# Tuning an antibody against an archaeal plasmid stabilization protein

The target was a plasmid stabilization system protein, or possibly one domain of it, from an unclassified Candidatus Bathyarchaeota organism.

Target sequence: MGSKLASFWTAKFTGTFKRGYKRLSGGVRRRVETAIEMLLSSKDPRKEGHRLHGPWEGCYSYEIGLKHRLIYKVEFERKEIEFLAVGTHKIY

Starting antibody Fv: VH: EVQLLESGGGLVQPGGSLRLSCAASGFTISDYTMSWVRQAPGKGLEWVSAILRNPSLTYYADSVKGRFTISRDNSKNTLYLQMNSLRDEDTAVYYCAKALSFAHRFSFSDWGQGTLVTVSS VL: DIQMTQSPSSLSASVGDRVTITCQASQDIDDSLNWYQQRPGKAPKLLIFEATTLQTGVPSRFSGSGSGTDFTFTISSLQPEDIATYYCQQGFIAPYTFGQGTKLEIK

Folding the sequences together gives this model.
Amino acid sequence: MGSKLASFWTAKFTGTFKRGYKRLSGGVRRRVETAIEMLLSSKDPRKEGHRLHGPWEGCYSYEIGLKHRLIYKVEFERKEIEFLAVGTHKIY
Amino acid sequence: EVQLLESGGGLVQPGGSLRLSCAASGFTISDYTMSWVRQAPGKGLEWVSAILRNPSLTYYADSVKGRFTISRDNSKNTLYLQMNSLRDEDTAVYYCAKALSFAHRFSFSDWGQGTLVTVSS
Amino acid sequence: DIQMTQSPSSLSASVGDRVTITCQASQDIDDSLNWYQQRPGKAPKLLIFEATTLQTGVPSRFSGSGSGTDFTFTISSLQPEDIATYYCQQGFIAPYTFGQGTKLEIK
């Protein structure tokens, strides 16, 4: 039996995510970073957040404290998580 | 001033092993994604491996997966690449590279001068 | 894997010339495109990240443009010290592939 290859999710960051991330305070930014790394190590990142509908159909939202959301989409075939936006509830 | 100093390269036979080190100064290595990038003589650049801030999050190019292991020692501020089952095609200069930021984890803002690994019968 | 194709593979230009190098990704990488300069015997140096943003300390004669799949790197007025090989590289998804390089020489 050969060695089992570790298989973690691979992150993709969109331009929209990067712009939102840049505007965050240092404390919120650090929480977002921790959340992203938790999602990358999750067995099923969909179960960590809330499913979105409408314009964001197929995407998920992870809560960062009371005011902020991290929006992501999970691609199972390629084992990728695409991080689409981060900010207050206005990013919806 | 950010500095990265690679060591541990040398001549090794196919099937052999080497451990590369990259001593970092001017920043805390555990705050950034760190990568190894290699360049075969006269050839282009190839990303090899990365380790994230969470050290259990490690990533490898398919060409080295299962043979190479990236790690770091935070107390020594040092990045490592354990290379096993070496092949002729692993002959290259190996660079240690620091990510620009969390959001630009694979934009390599700082590089070491490289260490040469030669795999030859 | 995302293939990164540079054009041309090599070029010669005179001091003061405008130099243009293109890079094409085999699929959409948004703005996650980096440009590096590598002088002979030296490590690569990051010039441009996020397709268009100059790294600190990089001269303003260097610029980048594009998004999606088609990217352009420009030296507005070539200087003797710009002799190097230039690489594009996508930082969007693993493996974080490099272009094959463009060797730039002075006539």
């Amino acid at each position: 039996m050969g060695s089992k290859l570790a298989s973690f999710w691979t992150a993709k960051f969109t331009g929209t995510f990067k712009r939102g991330y840049k505007r965050l305070s240092g404390g919120v930014r650090r929480r977002v970073e921790t959340a992203i790394e938790m999602l990358l190590s999750s067995k099923d990142p969909r179960k960590e957040g809330h499913r979105l509908h409408g314009p964001w159909e197929g995407c998920y939202s992870y809560e960062i404290g009371l005011k902020h959301r991290l929006i992501y989409k999970v691609e199972f075939e390629r084992k990728e998580i695409e991080f689409l936006a981060v900010g207050t509830h206005k990013i919806y | 001033e950010v500095q990265l100093l690679e060591s541990g390269g040398g001549l090794v036979q196919p099937g052999g092993s080497l451990r590369l080190s990259c001593a970092a100064s001017g920043f805390t290595i555990s705050d950034y994604t760190m990568s190894w990038v290699r360049q075969a003589p006269g050839k282009g650049l190839e990303w090899v491996s990365a380790i994230l801030r969470n050290p259990s999050l490690t990533y490898y190019a398919d060409s080295v997966k299962g043979r190479f292991t990236i790690s770091r020692d935070n107390s020594k501020n040092t990045l490592y690449l354990q290379m096993n089952s070496l092949r002729d095609e692993d002959t290259a200069v190996y660079y240690c590279a620091k990510a620009l930021s969390f959001a630009h984890r694979f934009s390599f803002s700082d590089w070491g001068q490289g260490t040469l690994v030669t795999v030859s019968s | 894997d995302i293939q990164m194709t540079q054009s041309p593979s090599s070029l010669s230009a005179s001091v003061g010339d405008r130099v243009t190098i293109t890079c094409q990704a085999s699929q959409d990488i948004d703005d996650s495109l980096n440009w590096y300069q590598q002088r002979p015997g030296k490590a690569p140096k990051l010039l441009i990240f996020e397709a268009t943003t100059l790294q600190t300390g990089v001269p303003s004669r260097f610029s980048g443009s594009g998004s999606g799949t088609d990217f352009t790197f420009t030296i507005s007025s070539l200087q003797p010290e710009d002799i190097a090989t230039y690489y594009c590289q996508q930082g969007f998804i693993a493996p974080y592939t490099f272009g094959q390089g463009t060797k730039l020489e002075i006539k």

The site spanned the target's Phe8 loop, the strand from Thr10 to Phe13, and helical stretches bearing Lys18 and Tyr21 on one hand and Glu33, Ile36, Glu37 and Leu40 on the other. Residues are numbered sequentially along each chain, not by an antibody scheme.

All structures and binding outcomes here were computed, and none was measured. Each step placed a mutation in the template, meaning the best design up to that point.

## Step 1: heavy-chain Ala103 to Val

With Ala103 changed to Val in CDR-H3, the predicted hold on the target was firmer than the template's. Alanine had packed against the target's Tyr21. Valine also reached Phe13, although heavy-chain Arg105 lost its contact there. The larger nonpolar group probably filled the space beside these rings better. This variant became the template.

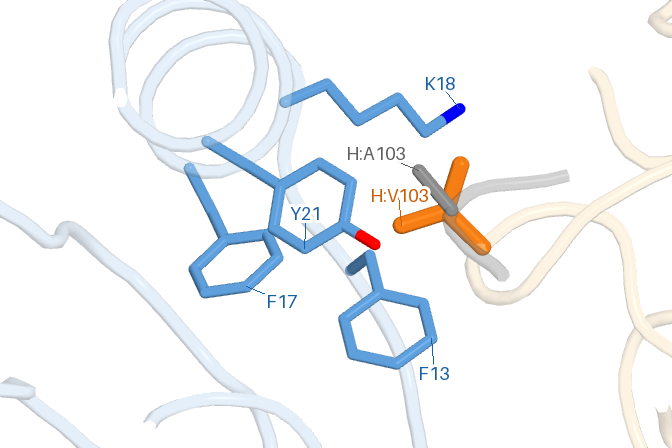
Heavy-chain Ala103 (gray, old) to Val (orange, new), with target Phe13, Phe17, Lys18 and Tyr21 in blue. These views use one predicted model apiece and draw its polar contacts as dashes; the text goes by what most predictions agree on, which may be fewer bonds.

## Step 2: light-chain Glu50 to Lys

The predicted affinity conferred by Glu50 to Lys, in CDR-L2, trailed the template's by far. Glutamate had formed a salt bridge with the target's Lys18, and the variant could not be placed reliably on the target. Reversing the charge probably turned attraction into repulsion.

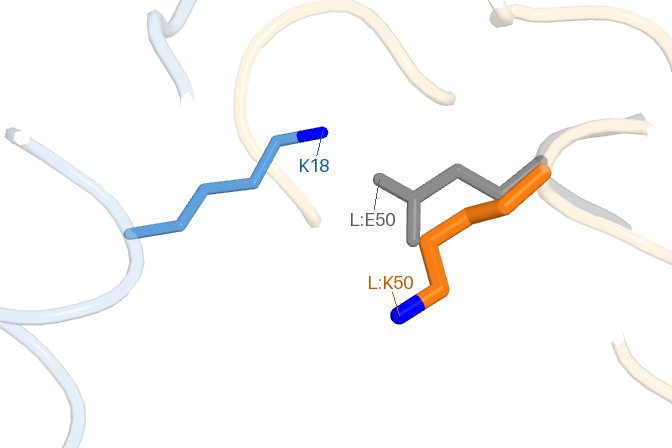
Light-chain Glu50 to Lys, laid onto the earlier pose, with target Lys18.

## Step 3: heavy-chain Leu57 to Ser

When Leu57 in CDR-H2 became Ser, the prediction was much looser binding. Leucine had rested against the target's Phe8, Glu37, Leu40 and Ser41, whereas serine yielded no trustworthy complex. A small polar group was presumably a poor cover for this partly hydrophobic patch.

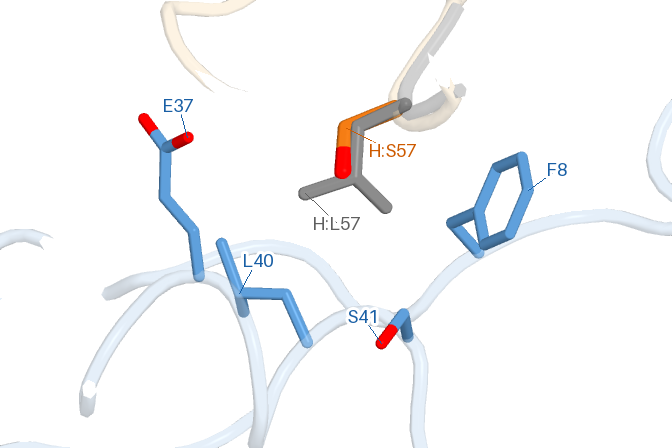
Heavy-chain Leu57 to Ser, laid onto the earlier pose, with target Phe8, Glu37, Leu40 and Ser41.

## Step 4: light-chain Ile93 to Asp

Ile93 to Asp, in CDR-L3, underperformed the template in predicted binding. Isoleucine had packed against the target's Glu80, while aspartate formed a salt bridge with Lys12. The antibody shifted and made new heavy-chain contacts, but light-chain Glu50 lost its bridge to target Lys18, light-chain Phe92 left Lys12, and heavy-chain Phe102 left Tyr21. The gains apparently did not cover these losses.

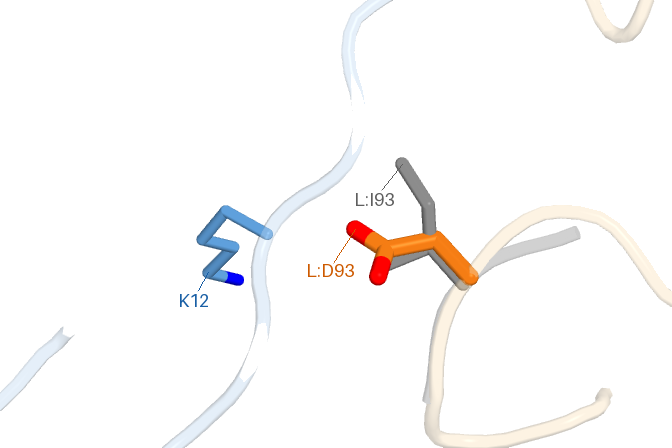
Light-chain Ile93 to Asp, with the old binder laid onto the new pose, beside target Lys12.

## Step 5: heavy-chain Leu52 to Val

Judged against the template, Leu52 to Val in CDR-H2 gave a far looser predicted hold. Both residues packed against the target's Glu37, but heavy-chain Tyr59 lost its hydrogen bond to the backbone of target Trp9. The shorter, beta-branched side chain may have unsettled the loop.

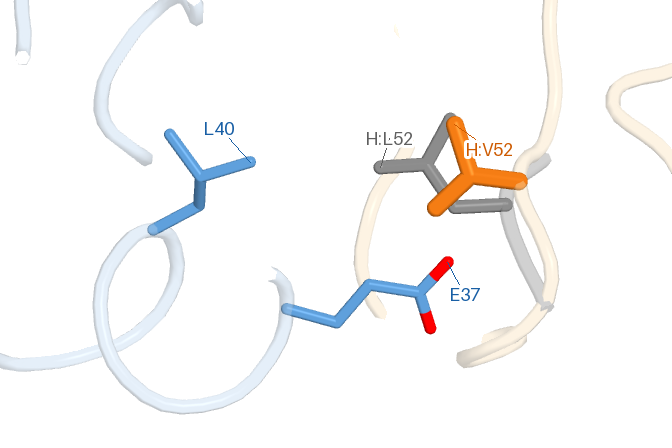
Heavy-chain Leu52 to Val, with target Glu37 and Leu40.

## Step 6: light-chain Glu50 to Pro

The computed affinity with Glu50 changed to Pro fell well below the template's. The salt bridge to the target's Lys18 vanished, and proline made no lasting contact. The antibody moved, with heavy-chain Arg53 switching from target Glu33 to Glu37 and packing lost at Tyr21 and Lys12. Both replacements at position 50 removed the negative charge, suggesting that it helped anchor the light chain.

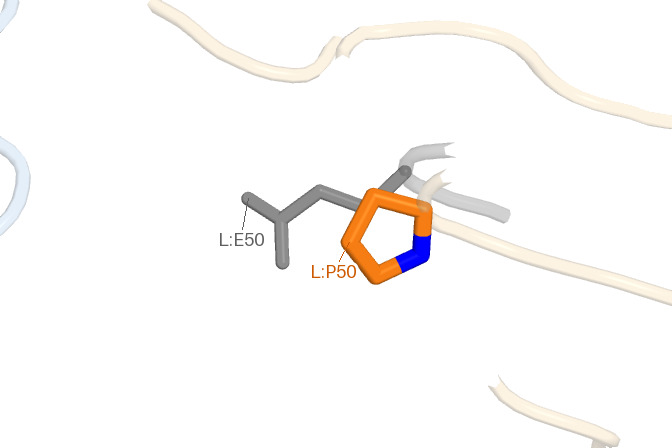
Light-chain Glu50 to Pro, with the old binder laid onto the new pose and no target residue near enough to draw.

## Step 7: heavy-chain Leu52 to Gly

Changing Leu52 to Gly led to looser predicted binding. Glycine only grazed the target's Glu37, where leucine had packed. In a shifted pose, heavy-chain Arg53 settled against target Glu33 and Glu37, while light-chain Phe92 left Lys12. Glycine cost less than valine had, so lost bulk alone could not explain this position.

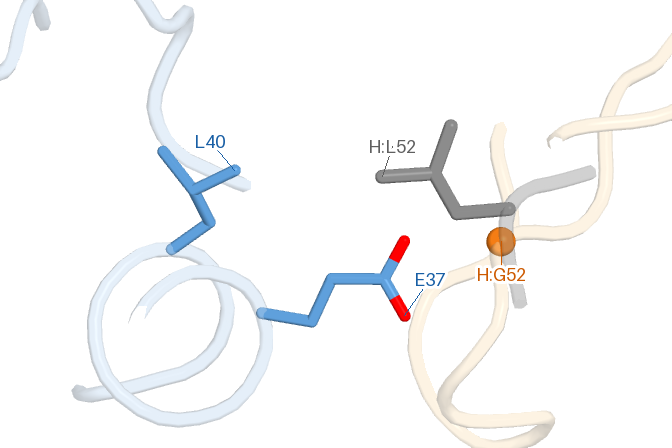
Heavy-chain Leu52 to Gly, with target Glu37 and Leu40.

## Step 8: heavy-chain Val103 to Phe

Val103 to Phe greatly underperformed the template in predicted binding. The ring kept valine's contacts with the target's Phe13 and Tyr21 and added Phe17 and Lys18, so the contacts alone did not explain the drop. Perhaps the space accommodated something larger than alanine but was crowded by a ring.

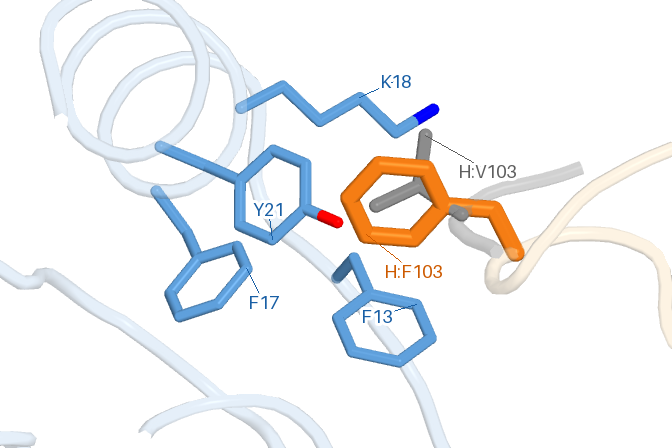
Heavy-chain Val103 to Phe, with target Phe13, Phe17, Lys18 and Tyr21.

## Step 9: heavy-chain Phe102 to Gln

The Phe102 to Gln variant, altered in CDR-H3, had a much looser predicted hold than the template. Phenylalanine had lain against the target's Phe13, Tyr21, Glu33, Ile36 and Glu37. With glutamine, no dependable binding position emerged. A flexible polar amide probably could not replace that broad nonpolar face.

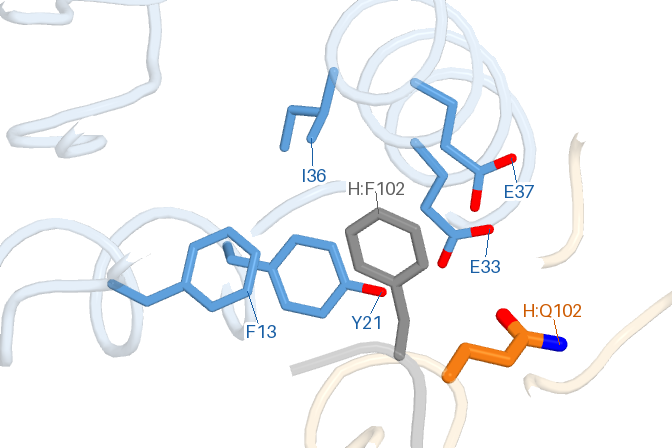
Heavy-chain Phe102 to Gln, laid onto the earlier pose, with target Phe13, Tyr21, Glu33, Ile36 and Glu37.

## Step 10: heavy-chain Arg53 to Tyr

The affinity predicted for Arg53 to Tyr, in CDR-H2, lagged far behind the template's. Arginine had formed a salt bridge with the target's Glu33, despite lying near the like-charged Arg30. Tyrosine instead packed against Glu37 and made a backbone hydrogen bond with it, while heavy-chain Arg105 gained contacts with target Phe13 and Glu37. The lost bridge seemed to outweigh both these gains and any relief from repulsion.

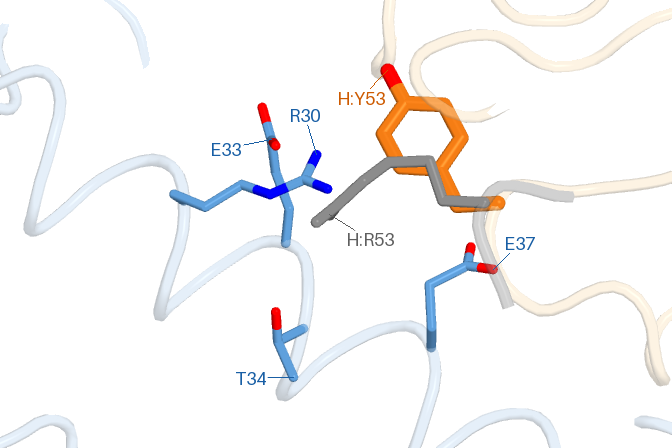
Heavy-chain Arg53 to Tyr, with target Arg30, Glu33, Thr34 and Glu37.

## Step 11: heavy-chain Tyr59 to Lys

Introducing Lys for Tyr59 in CDR-H2 loosened the modelled binding sharply. Lysine still packed against the target's Phe8 but lacked tyrosine's hydrogen bond to the Trp9 backbone, and heavy-chain Leu57 lost touch with target Leu40. The rigid ring had probably held its hydroxyl where the backbone could use it.

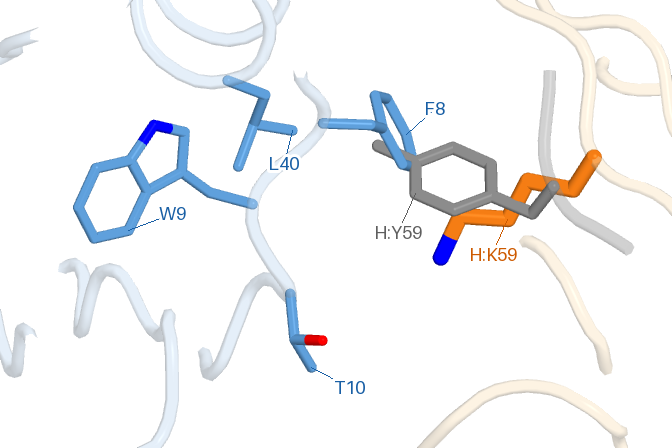
Heavy-chain Tyr59 to Lys, with target Phe8, Trp9, Thr10 and Leu40.

## Step 12: heavy-chain Asn54 to Lys

Asn54 to Lys, in CDR-H2, roughly matched the template in predicted binding. A backbone hydrogen bond with the target's Glu37 gave way to packing there and a hydrogen bond to Ser41. Heavy-chain Arg53 drew away from target Arg30 and gained a bridge to Glu37, which heavy-chain Leu52 no longer packed against. These exchanges apparently balanced out, and the template kept asparagine.

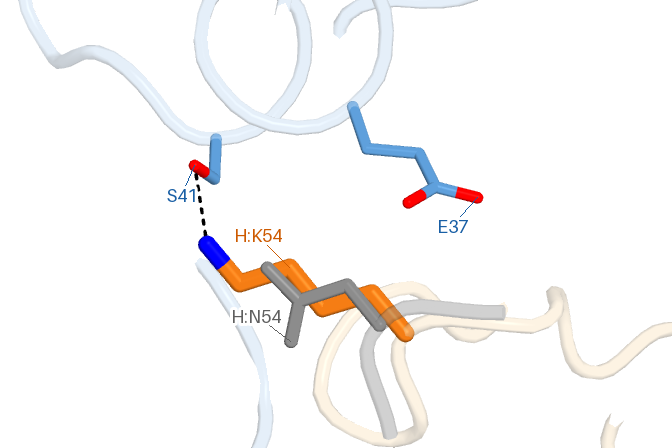
Heavy-chain Asn54 to Lys, with target Glu37 and Ser41.

## Step 13: heavy-chain Leu57 to Phe

Compared with the template, Leu57 to Phe gave a far looser computed hold. Leucine's fit against the target's Phe8, Glu37, Leu40 and Ser41 was replaced by no credible binding arrangement. With both serine and phenylalanine faring badly, this patch seemed to require leucine's size and shape as well as its hydrophobicity.

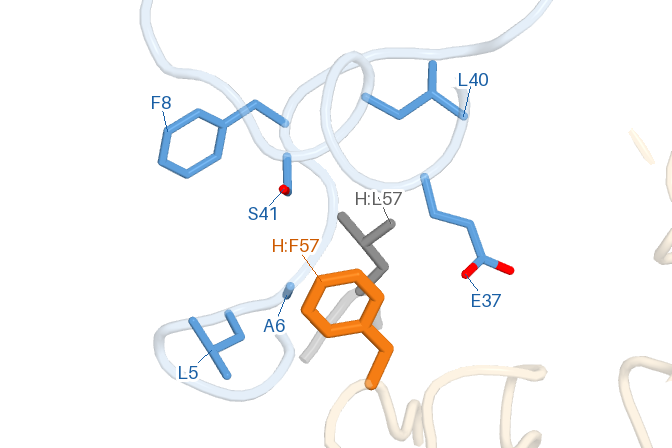
Heavy-chain Leu57 to Phe, laid onto the earlier pose, with target Leu5, Ala6, Phe8, Glu37, Leu40 and Ser41.

## Step 14: heavy-chain Thr58 to Gln

The expected affinity of Thr58 to Gln, in CDR-H2, trailed the template's. Threonine had brushed the target's Ser3 and Phe8, and glutamine brushed only Phe8. Such faint contacts did little to explain the decline.

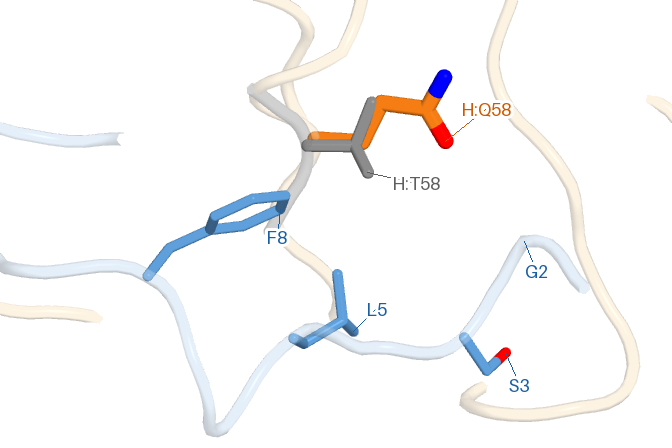
Heavy-chain Thr58 to Gln, with target Gly2, Ser3, Leu5 and Phe8.

## Step 15: heavy-chain Arg105 to Pro

When Arg105 in CDR-H3 became Pro, the prediction was tighter binding. Arginine had only skimmed the target's Ala11, Phe13 and Leu40, whereas proline packed against Phe13. Heavy-chain Val103 and His104 gained packing against target Lys18, as did heavy-chain Arg53 against Glu33, though heavy-chain Leu52 left Glu37. Proline probably suited the aromatic surface and may have stiffened the loop. This variant, which retained Val103, became the template.

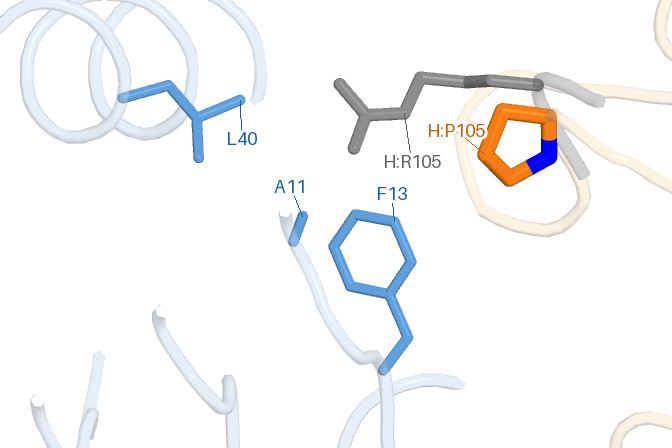
Heavy-chain Arg105 to Pro, with target Ala11, Phe13 and Leu40.

## Step 16: heavy-chain His104 to Asn

His104 to Asn, in CDR-H3, outperformed the template in predicted binding. Histidine had packed against the target's Lys18, which asparagine scarcely reached. Light-chain Ser32 now hydrogen-bonded to that lysine, light-chain Asp30 packed against target Thr14, and heavy-chain Arg53 gained a bridge to Glu37. Heavy-chain Leu57 and Phe102 lost contact with target Glu37 and Tyr21, respectively. The smaller residue may have made room for better partners around Lys18, and it was carried into the new template.

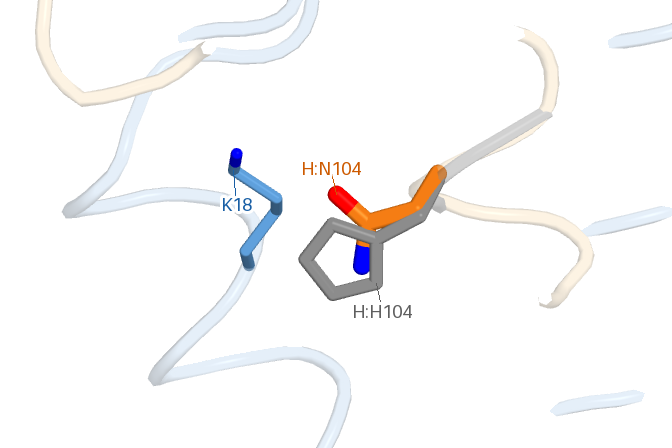
Heavy-chain His104 to Asn, with target Lys18.

## Step 17: heavy-chain Ser56 to Lys

With Ser56 changed to Lys in CDR-H2, the predicted hold was about as firm as the template's. Either residue made only glancing contact with the target's Phe8, so the added charge probably had little to act on. Serine stayed.

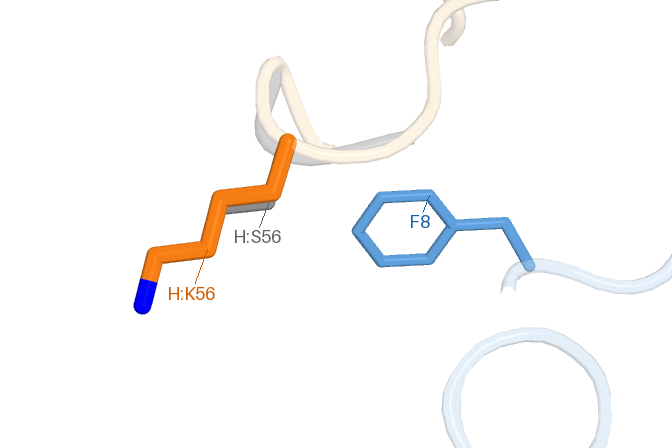
Heavy-chain Ser56 to Lys, with target Phe8.

## Step 18: heavy-chain Phe102 to His

The modelled affinity conferred by Phe102 to His fell short of the template's. Phenylalanine had packed against the target's Glu33, Ile36 and Glu37, and histidine kept only Glu33. Heavy-chain Leu57 regained target Glu37, but heavy-chain Arg53 stopped packing against Glu33. Like glutamine, histidine was probably too polar to sit well beside Ile36.

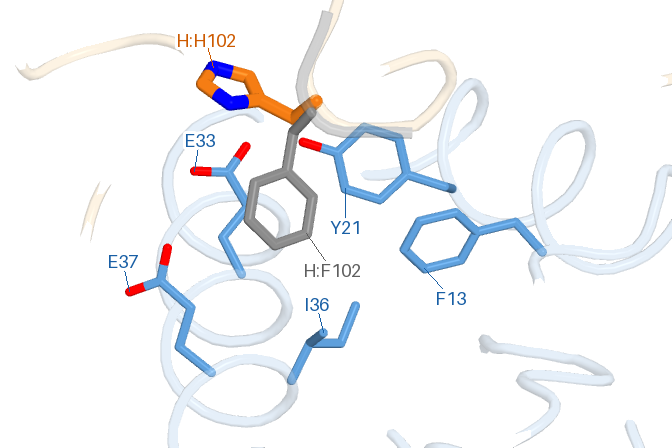
Heavy-chain Phe102 to His, with target Phe13, Tyr21, Glu33, Ile36 and Glu37.

## The final design

The best design came from step 16 and carried heavy-chain Ala103 to Val, His104 to Asn and Arg105 to Pro, all in CDR-H3. It was predicted to bind far better than the starting antibody, and its interface was modelled with confidence.

Final sequence: VH: EVQLLESGGGLVQPGGSLRLSCAASGFTISDYTMSWVRQAPGKGLEWVSAILRNPSLTYYADSVKGRFTISRDNSKNTLYLQMNSLRDEDTAVYYCAKALSFVNPFSFSDWGQGTLVTVSS VL: DIQMTQSPSSLSASVGDRVTITCQASQDIDDSLNWYQQRPGKAPKLLIFEATTLQTGVPSRFSGSGSGTDFTFTISSLQPEDIATYYCQQGFIAPYTFGQGTKLEIK

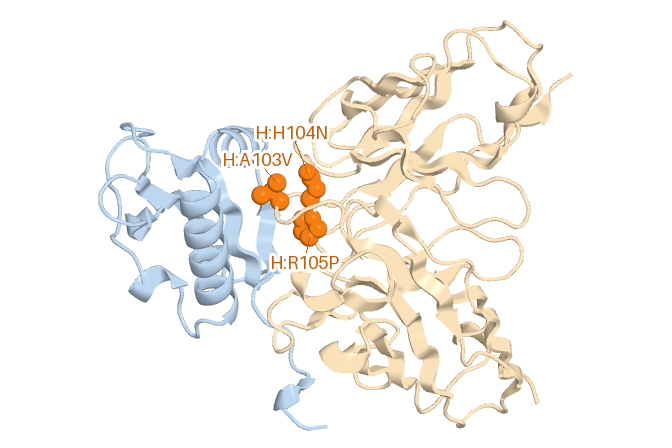
The whole final complex, with the target pale blue, the binder pale orange and the changed side chains as orange spheres.

## What this target wants from a binder

In heavy-chain CDR-H3, the predictions favored closely fitted nonpolar side chains: Phe102 against the target's Glu33, Ile36 and Glu37, Val103 against Phe17, Lys18 and Tyr21, and Pro105 against Phe13. Between them, the smaller Asn104 was preferred to histidine.

In heavy-chain CDR-H2, they favored Leu57 over the target's Phe8, Leu40 and Ser41, Tyr59 bonded to the Trp9 backbone, and a positive Arg53 facing Glu33 and Glu37. Positions 54 and 56 tolerated lysine without gain.

On the light chain, they favored negative charge facing the target's lysines, with Glu50 bridging to Lys18 and Lys22. Light-chain Asp31 and Ser32 also met target Lys18, though neither was varied, and light-chain Phe92 and Ile93 packed against target Lys12.

The predictions argued against removing the charge at light-chain 50 or heavy-chain 53, and against aspartate at light-chain 93. On the heavy chain, they also disfavored polar residues at 57 or 102, phenylalanine at 57 or 103, a smaller residue at 52, glutamine at 58 and lysine at 59. An added contact or salt bridge was not enough in itself, and had to be weighed against what the rest of the interface gave up.